Designing a minibinder against an Acinetobacter replication protein

A surface that mixes positive charges, hydroxyl groups and a little exposed hydrocarbon poses a difficult problem for a binder, because every polar group it covers must be compensated for the water it loses. The site considered here, on a replication protein from Acinetobacter, is such a surface, formed from a loop and the helix that follows it.

Target sequence: MSKTNKNNHLLVSGDYPLIASPTLAKAFGVAAANFLQKLHYFLENNEGKTFNGKKYWFHSYEQWQSTLGVYSISTIKRIVAKLKRAGILVIEKLAQNKWLCLCTLMS

Starting binder, a 75-residue minibinder: DEIAELLIRIDNALMDLAVILDQQALVIAKATGIPKSEAQRAADEVMDILDAEFEKIIAEYERRRAEEEEEEGGQ

Backbone model:
Amino acid sequence: MSKTNKNNHLLVSGDYPLIASPTLAKAFGVAAANFLQKLHYFLENNEGKTFNGKKYWFHSYEQWQSTLGVYSISTIKRIVAKLKRAGILVIEKLAQNKWLCLCTLMS
Amino acid sequence: DEIAELLIRIDNALMDLAVILDQQALVIAKATGIPKSEAQRAADEVMDILDAEFEKIIAEYERRRAEEEEEEGGQ
Repeated sequence: MSKTNKNNHLLVSGDYPLIASPTLAKAFGVAAANFLQKLHYFLENNEGKTFNGKKYWFHSYEQWQSTLGVYSISTIKRIVAKLKRAGILVIEKLAQNKWLCLCTLMS
Repeated sequence: DEIAELLIRIDNALMDLAVILDQQALVIAKATGIPKSEAQRAADEVMDILDAEFEKIIAEYERRRAEEEEEEGGQ
């Protein structure tokens, strides 16, 4: 009973639930909304990198898959492509780039 | 532009299908005992085919739009 759980709000202890804005889910689907919410979380809670006055966050596709848990790498690539086409994500290549997935959120 | 709106709806439907196939791959792997990566490969192949066909449709639409703009600008 030495668990550090001080708040049992989560149904499954230790999980980070996926959150989706209803507005974004209606516009782009739940998977894309989940992705955007996670990206927003990382941008808000980390320094990231600033380029042209905008803040960027980097994850490889494998890191995105691990973070989201329920989407394949192929689906995550499709999410990114969709959101880039829609103008929601901005992607910049900074320094070296095999896995430069950066964006600015407009919420 | 009515055609552009329909293309957006098709793109959204393809996204939904990709998510469904990801979930089916998980169910298949659990039910059959085959590796998740193998079940996922089948889902990826389907989506690769559909993505390729949709890209052809988008390219054709964009080409026709460019032709229309040249004809109007050539007046």

The target's loop runs from Gly69 through Val70 and Tyr71 to Ser72, and its helix presents Ile73, Ser74, Thr75, Arg78, Lys82 and Arg85. The binder meets them with two helices. All structures here are predicted, and every verdict on binding is computed from them rather than measured. Each variant is compared with its parent, the best design up to that point. Changed positions are always the binder's, and the partners they contact are the target's.

The first variant is Met15→Trp/Asp22→Gln/Asp44→Leu. On the first helix, Met15 lies against Arg78, Ile79 and Lys82, while Asp22 hydrogen-bonds to Ser72 and Thr75. On the second, Asp44 hydrogen-bonds to Ser74. In silico, these changes should lower affinity, and the parent stays. The variant has no reliable placement on the target. Added bulk and the loss of both carboxylates are plausible causes, but cannot be separated.

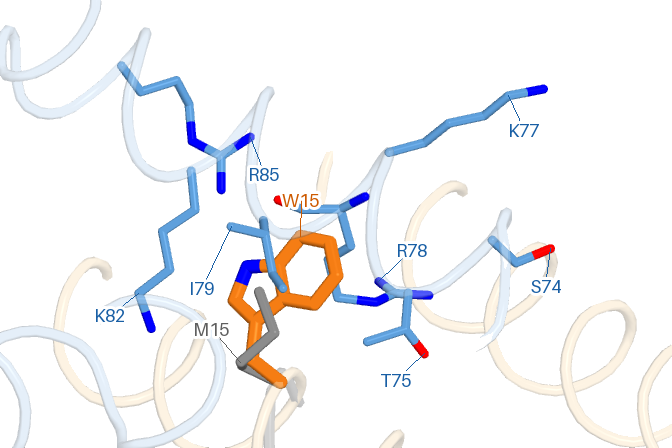
Met15→Trp overlaid on the parent's pose near target Arg78, Ile79 and Lys82, with the old side chain gray, the new one orange and target residues blue. The close-ups each come from a single predicted structure, whose polar contacts are dashed; only those that persist from model to model count as bonds in the text.

Met15→Asp/Met47→Asn replaces a methionine on each helix, both touching Arg78. The modeled complex suggests that the pair tightens binding, and it becomes the parent. Asp15 keeps the methionine's neighbors and adds salt bridges to Arg78 and Lys82, whereas Asn47 only grazes Ser74 and Thr75. The backbones of binder Asp11 and Ala18 gain hydrogen bonds to Arg78 and Thr75, respectively. An acid probably suits this basic patch better than a hydrophobic chain, although neither change is tested alone.

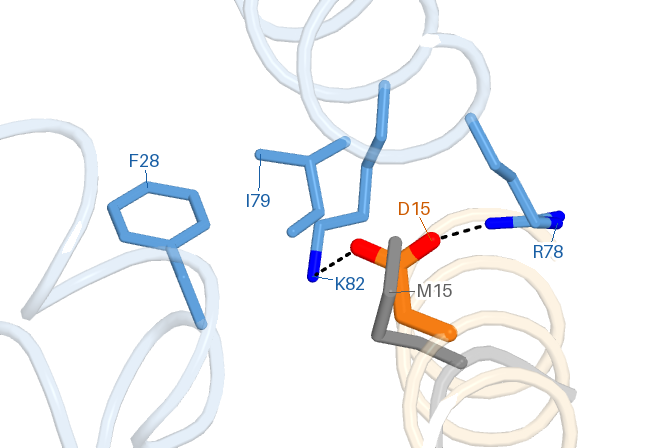
Met15→Asp with target Phe28, Arg78, Ile79 and Lys82.

In Asn12→Trp/Ala18→Thr/Val19→Ile/Asn47→Thr, Asn12 starts out touching Phe28 and hydrogen-bonded to Lys82 and the Ala27 backbone. Ala18 rests on Thr75, Val19 on Tyr71, and Asn47 lightly on Ser74 and Thr75. This variant looks like a much worse binder in the prediction, and no dependable complex emerges. Tryptophan or a branched threonine may crowd places where small residues fit closely.

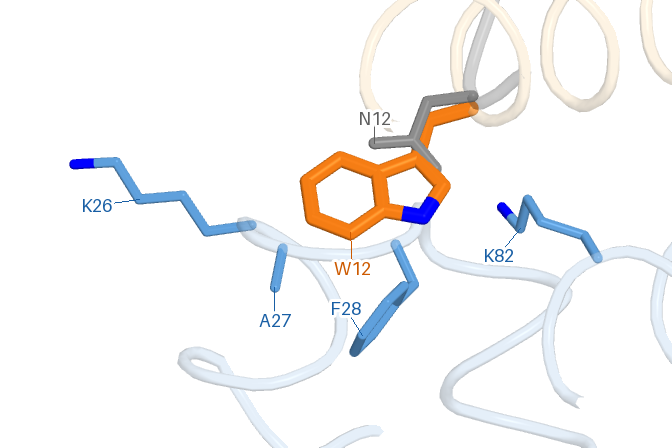
Asn12→Trp overlaid on the parent's pose beside target Ala27, Phe28 and Lys82.

Gln40→Asn/Phe54→Trp/Glu55→Lys alters the second helix, where Gln40 brushes Ser72, Phe54 leans on Arg85 and Glu55 forms a salt bridge with that arginine. The changes are predicted to compromise affinity severely, leaving the binder's position uncertain. Lysine puts a positive charge where an acid faced Arg85, so repulsion is a reasonable suspect.

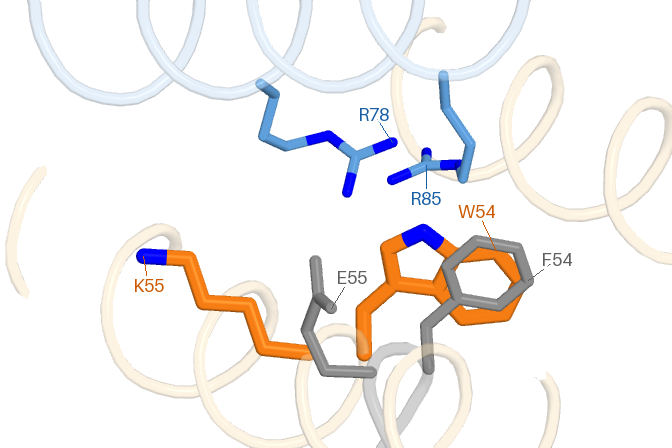
Phe54→Trp/Glu55→Lys with target Arg78 and Arg85.

Asp15→Pro/Asp22→Thr exchanges the acid paired with Arg78 and Lys82 and the acid bonded to Ser72 and Thr75. Here computed binding falls sharply, with no convincing docked arrangement. Proline lacks both the charge and the backbone NH that a helix uses, while threonine probably cannot reproduce a carboxylate's hydrogen bonds.

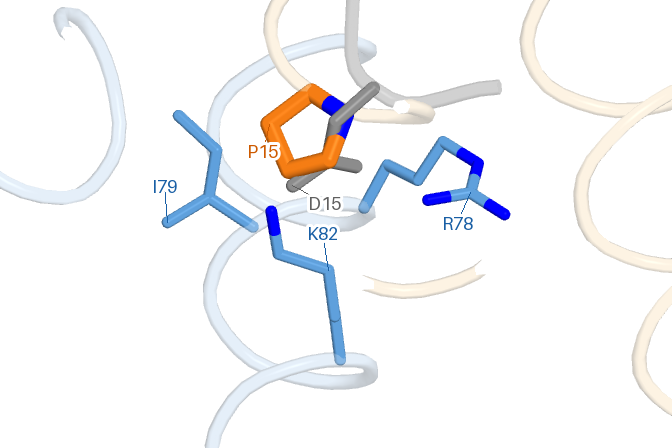
Asp15→Pro overlaid on the parent's pose near target Arg78, Ile79 and Lys82.

Lys36→Leu/Gln40→Leu/Arg65→Lys involves second-helix residues that make little contact, with only Gln40 brushing Ser72. Introduced into the binder, these changes give a greatly improved predicted affinity, and all are carried forward. Leu40 nestles against Tyr71 and Ser72, Leu36 just reaches Gly69, and Lys65 makes no lasting contact. The pose also shifts: binder Asp22 now lies against Tyr71, Leu26 meets Val70, and Asp44 hydrogen-bonds to the Ile73 backbone. Binder Asp11 and Asn12 let go of Lys82, and Asn12 of Ala27. Covering the loop's nonpolar surface seems to outweigh those losses, with Leu40 the likeliest contributor, though it is not isolated.

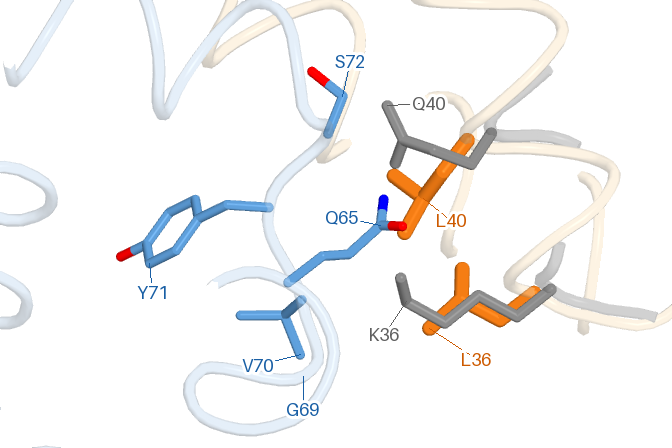
Gln40→Leu/Lys36→Leu near target Gly69, Val70, Tyr71 and Ser72, with the old binder overlaid on the new pose.

Leu14→Glu/Asp15→Glu/Asp22→Gln acts on the first helix. Leu14 and Asp15 both flank Arg78, the latter through a salt bridge, and Asp22 holds the loop and Thr75. In silico, the combination should lower affinity substantially, and it yields no trustworthy pose. More acid near Arg78 does not rescue a design that gives up the leucine's packing and the short reach of both aspartates.

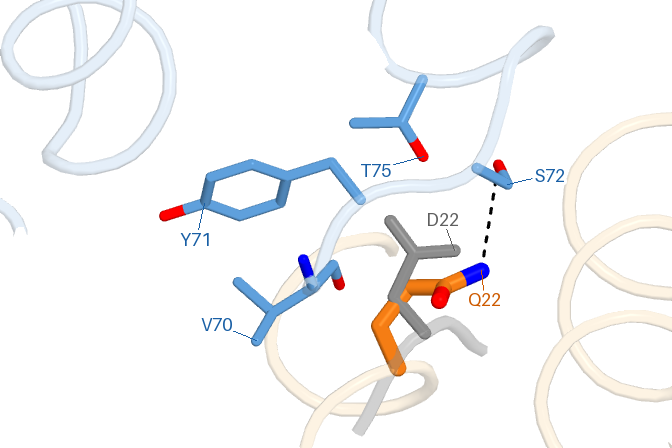
Asp22→Gln with target Val70, Tyr71, Ser72 and Thr75.

Ala18→Gln/Asp48→Phe enlarges an alanine that sits on Thr75 and an aspartate in faint contact with Ser74. The modeled complex suggests much looser binding. Gln18 nevertheless hydrogen-bonds to Ser72 and touches Ser74 and Thr75, and binder Asn47 gains bonds to Ser74 and Arg78, while Phe48 finds no stable partner. The backbone hydrogen bonds from binder positions 18 and 11 disappear, hinting that the longer side chain hinders the first helix's close approach.

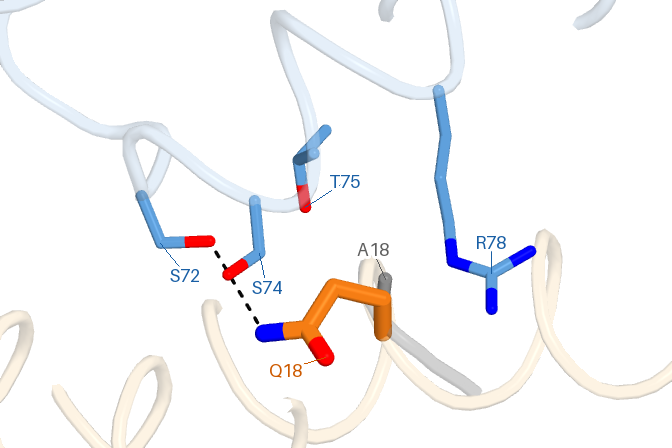
Ala18→Gln with target Ser72, Ser74, Thr75 and Arg78.

In Val19→Glu/Asp44→Tyr, the valine only skims Ala31 and Thr75, whereas the aspartate hydrogen-bonds to the Ser74 side chain and the backbone of Ile73 and Ser74. The variant looks like a far weaker binder by computation and cannot be placed with confidence. Exposed NH groups at the start of a helix favor a compact acceptor such as aspartate, a role tyrosine would fill poorly. Partial burial of Glu19 could also cost.

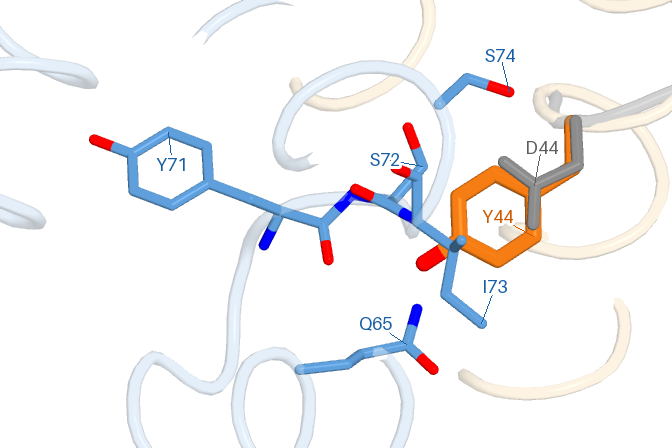
Asp44→Tyr overlaid on the parent's pose near target Ser72, Ile73 and Ser74.

Of the residues replaced in Ile28→Val/Ala31→Glu/Ile49→Val/Asp51→Glu, only Asp51 engages the target, through a salt bridge to Arg78. The changes are predicted to boost affinity, and this variant becomes the parent. Glu51 retains the bridge, binder Asp44 gains packing against Ile73, and the other replacements stay out of contact. Glutamate's longer reach may help, but the contacts do not clearly explain the gain.

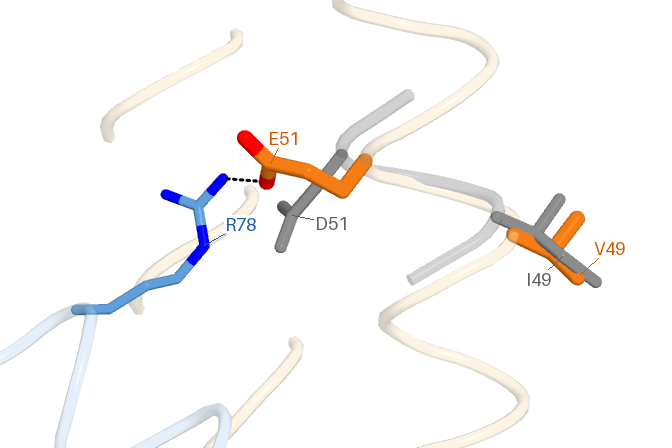
Asp51→Glu/Ile49→Val with target Arg78.

Asp22→Tyr/Leu26→Met/Asp48→Glu/Glu51→Tyr takes in Asp22's hydrogen bonds to Ser72 and Thr75, Leu26's contact with Val70, Asp48's glancing touch on Ser74 and Glu51's bridge to Arg78. Here predicted binding drops steeply, and the model settles on no clear pose. Replacing well-paired acids with aromatic rings probably disrupts both ends of the interface.

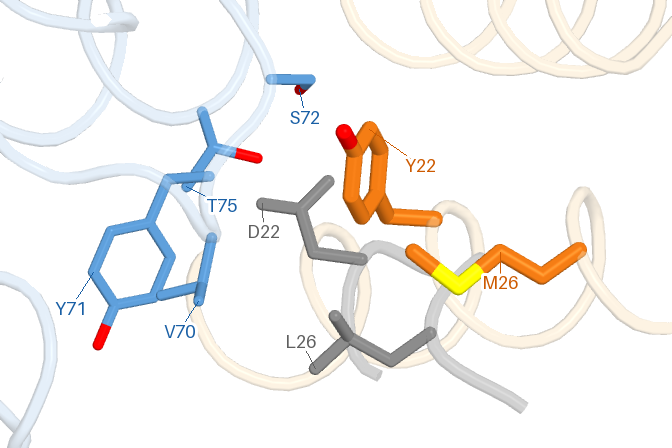
Asp22→Tyr/Leu26→Met with target Val70, Tyr71, Ser72 and Thr75.

Asp11→Asn/Val19→Ile/Asp48→Glu changes an aspartate bound to Arg78 by both charge and backbone, along with residues in marginal contact with Ala31, Thr75 and Ser74. Introduced into the binder, the set leaves computed affinity about the same, and the parent is kept. Asn11 preserves the backbone bond and substitutes a hydrogen bond for the salt bridge. Ile19 meets Tyr71 and Thr75, and Glu48 has no regular partner. The charge at position 11 appears dispensable, unless the added packing offsets its loss.

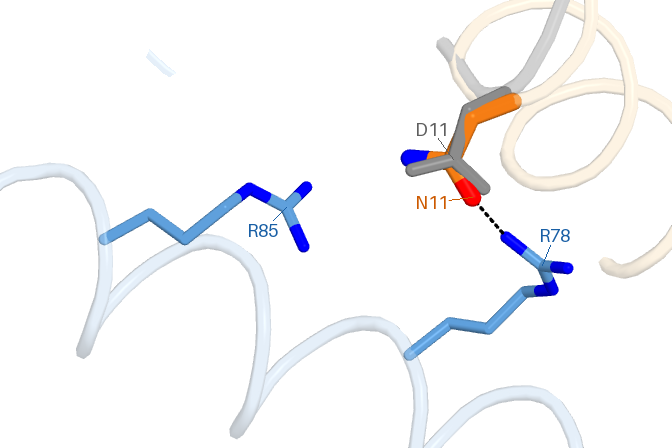
Asp11→Asn with target Arg78 and Arg85.

Asp11→Glu/Ala18→Gln/Leu36→Val/Asp48→Ala revisits Asp11 at Arg78 and Ala18 at Thr75, and trims residues that graze Gly69 and Ser74. In silico, this should lower affinity. Glu11 pairs with Arg85 in place of Arg78, Val36 still grazes Gly69, and Ala48 loses touch. Gln18 and Asn47 again gain hydrogen bonds, but the backbone bonds from positions 11 and 18 vanish, as does the packing of binder Leu14 on Arg78 and Asp44 on Ile73. The new side-chain contacts seem a poor exchange for the original fit.

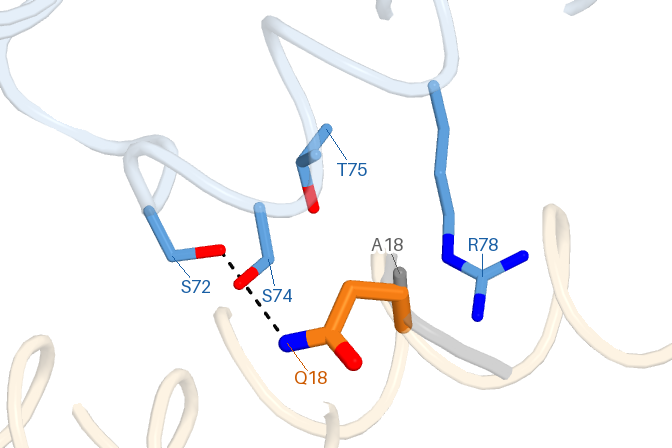
Ala18→Gln beside target Ser72, Ser74, Thr75 and Arg78.

In Leu14→Trp/Leu40→Ser/Asp44→His, the starting residues lie against Arg78, the loop from Val70 to Ser72, and Ile73 and Ser74, respectively. The model suggests greatly loosened binding and offers no credible complex. Serine is probably too small and polar to cover the loop, histidine lacks aspartate's negative charge, and tryptophan may crowd Arg78.

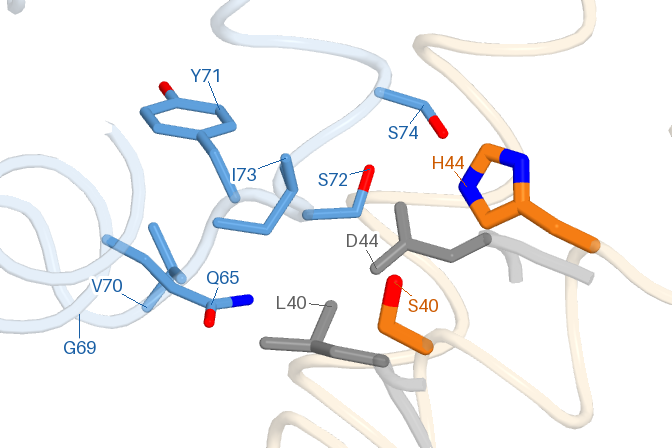
Asp44→His/Leu40→Ser overlaid on the parent's pose along target Gly69 to Ser74.

Ala18→Tyr/Val19→Thr/Leu40→Met/Asn47→Ala alters Ala18 on Thr75, the lightly engaged Val19, Leu40 on the loop and Asn47 on Ser74. The variant looks like a much poorer binder in the model. Met40 keeps the leucine's partners, but Tyr18 trades Thr75 for Ser74 and Arg78, Thr19 disengages and Ala47 scarcely reaches Ser74. Binder Asp15 gains a bridge to Lys82 while losing its packing on Arg78, and Leu26 leaves Val70. Bulk at position 18 may again be unseating the first helix.

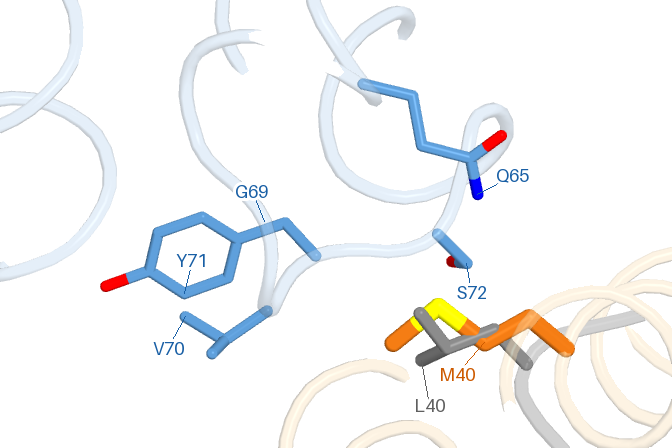
Leu40→Met with target Gly69, Val70, Tyr71 and Ser72.

Asp22→Gln/Gly74→Glu combines a change at the aspartate gripping Ser72 and Thr75 with one near the binder's C terminus, which makes no persistent contact. The pair is predicted to compromise affinity heavily, and no well-defined pose survives. Since the glycine lies outside the interface, this is the strongest indication that a longer, neutral amide cannot stand in for Asp22.

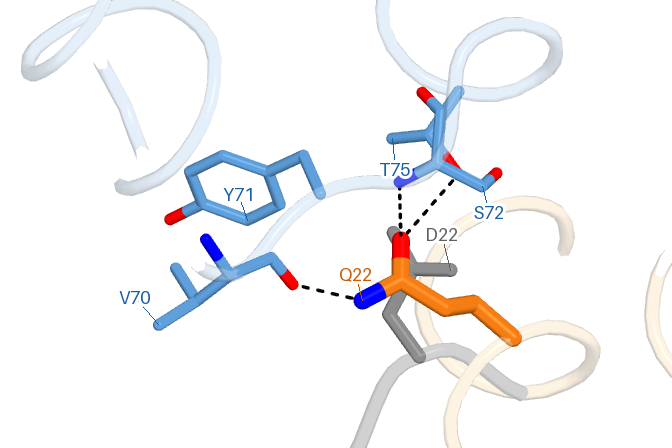
Asp22→Gln beside target Val70, Tyr71, Ser72 and Thr75.

Leu36→His/Asn47→Thr/Glu51→Trp replaces second-helix residues that meet Gly69, Ser74 and Arg78, respectively. Here modeled binding declines by a wide margin. His36 skims Gly69 and Val70, Thr47 stays on Ser74, and Trp51 lies against Arg78 without a salt bridge. Binder Asp44 gains contact with Ser72 but loses its packing on Ile73, while Leu14 parts from Arg78 and Leu26 from Val70. An aromatic ring appears not to make up for the acid.

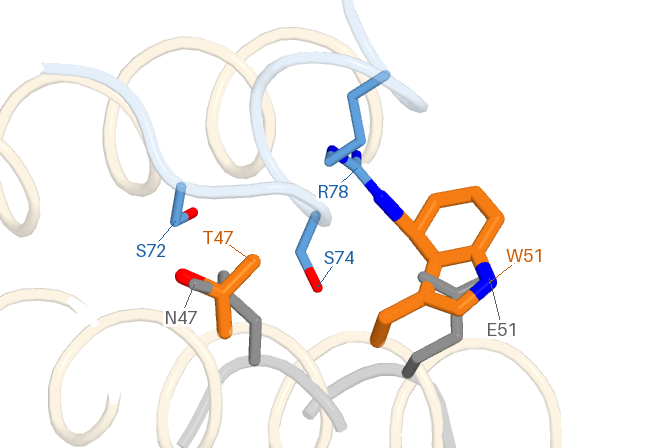
Asn47→Thr/Glu51→Trp with target Ser72, Ser74 and Arg78.

The best design overall carries Met15→Asp/Ile28→Val/Ala31→Glu/Lys36→Leu/Gln40→Leu/Met47→Asn/Ile49→Val/Asp51→Glu/Arg65→Lys. Its interface is modeled with confidence, and it is predicted to bind far better than the starting design.

Final sequence: DEIAELLIRIDNALDDLAVILDQQALVVAKETGIPLSEALRAADEVNDVLEAEFEKIIAEYERRKAEEEEEEGGQ

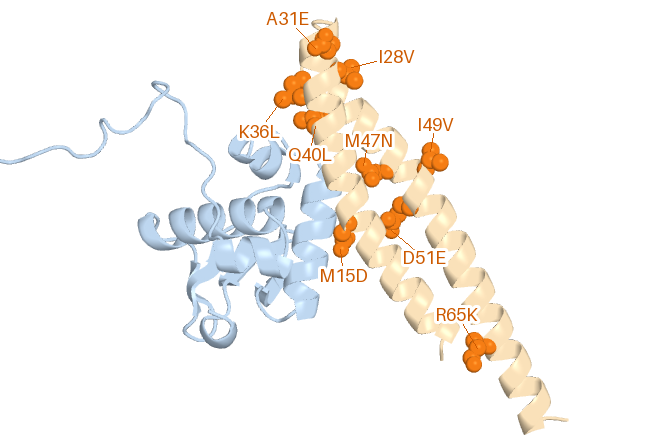
The final complex, with the target pale blue, the binder pale orange and side chains that differ from the start shown as orange spheres.

The predictions favor a binder that surrounds target Arg78 with acids at positions 11, 15 and 51, supported by Leu14, although asparagine appears acceptable at 11. They favor short carboxylates at 22 and 44, the former bonding to Ser72 and Thr75 and the latter to Ile73 and Ser74 at the start of the target's helix. Nonpolar side chains, Leu26 and Leu40, suit the loop around Val70 and Tyr71, while alanine at 18 lets the backbone approach Thr75 and Asn47 rests on Ser74. Positions 19 and 48 seem to accept conservative changes. Since changes always come in groups, these assignments remain inferences, but the models consistently disfavor variants that replace Asp22 or Asp44, enlarge Ala18, or put aromatic bulk where an acid pairs with Arg78.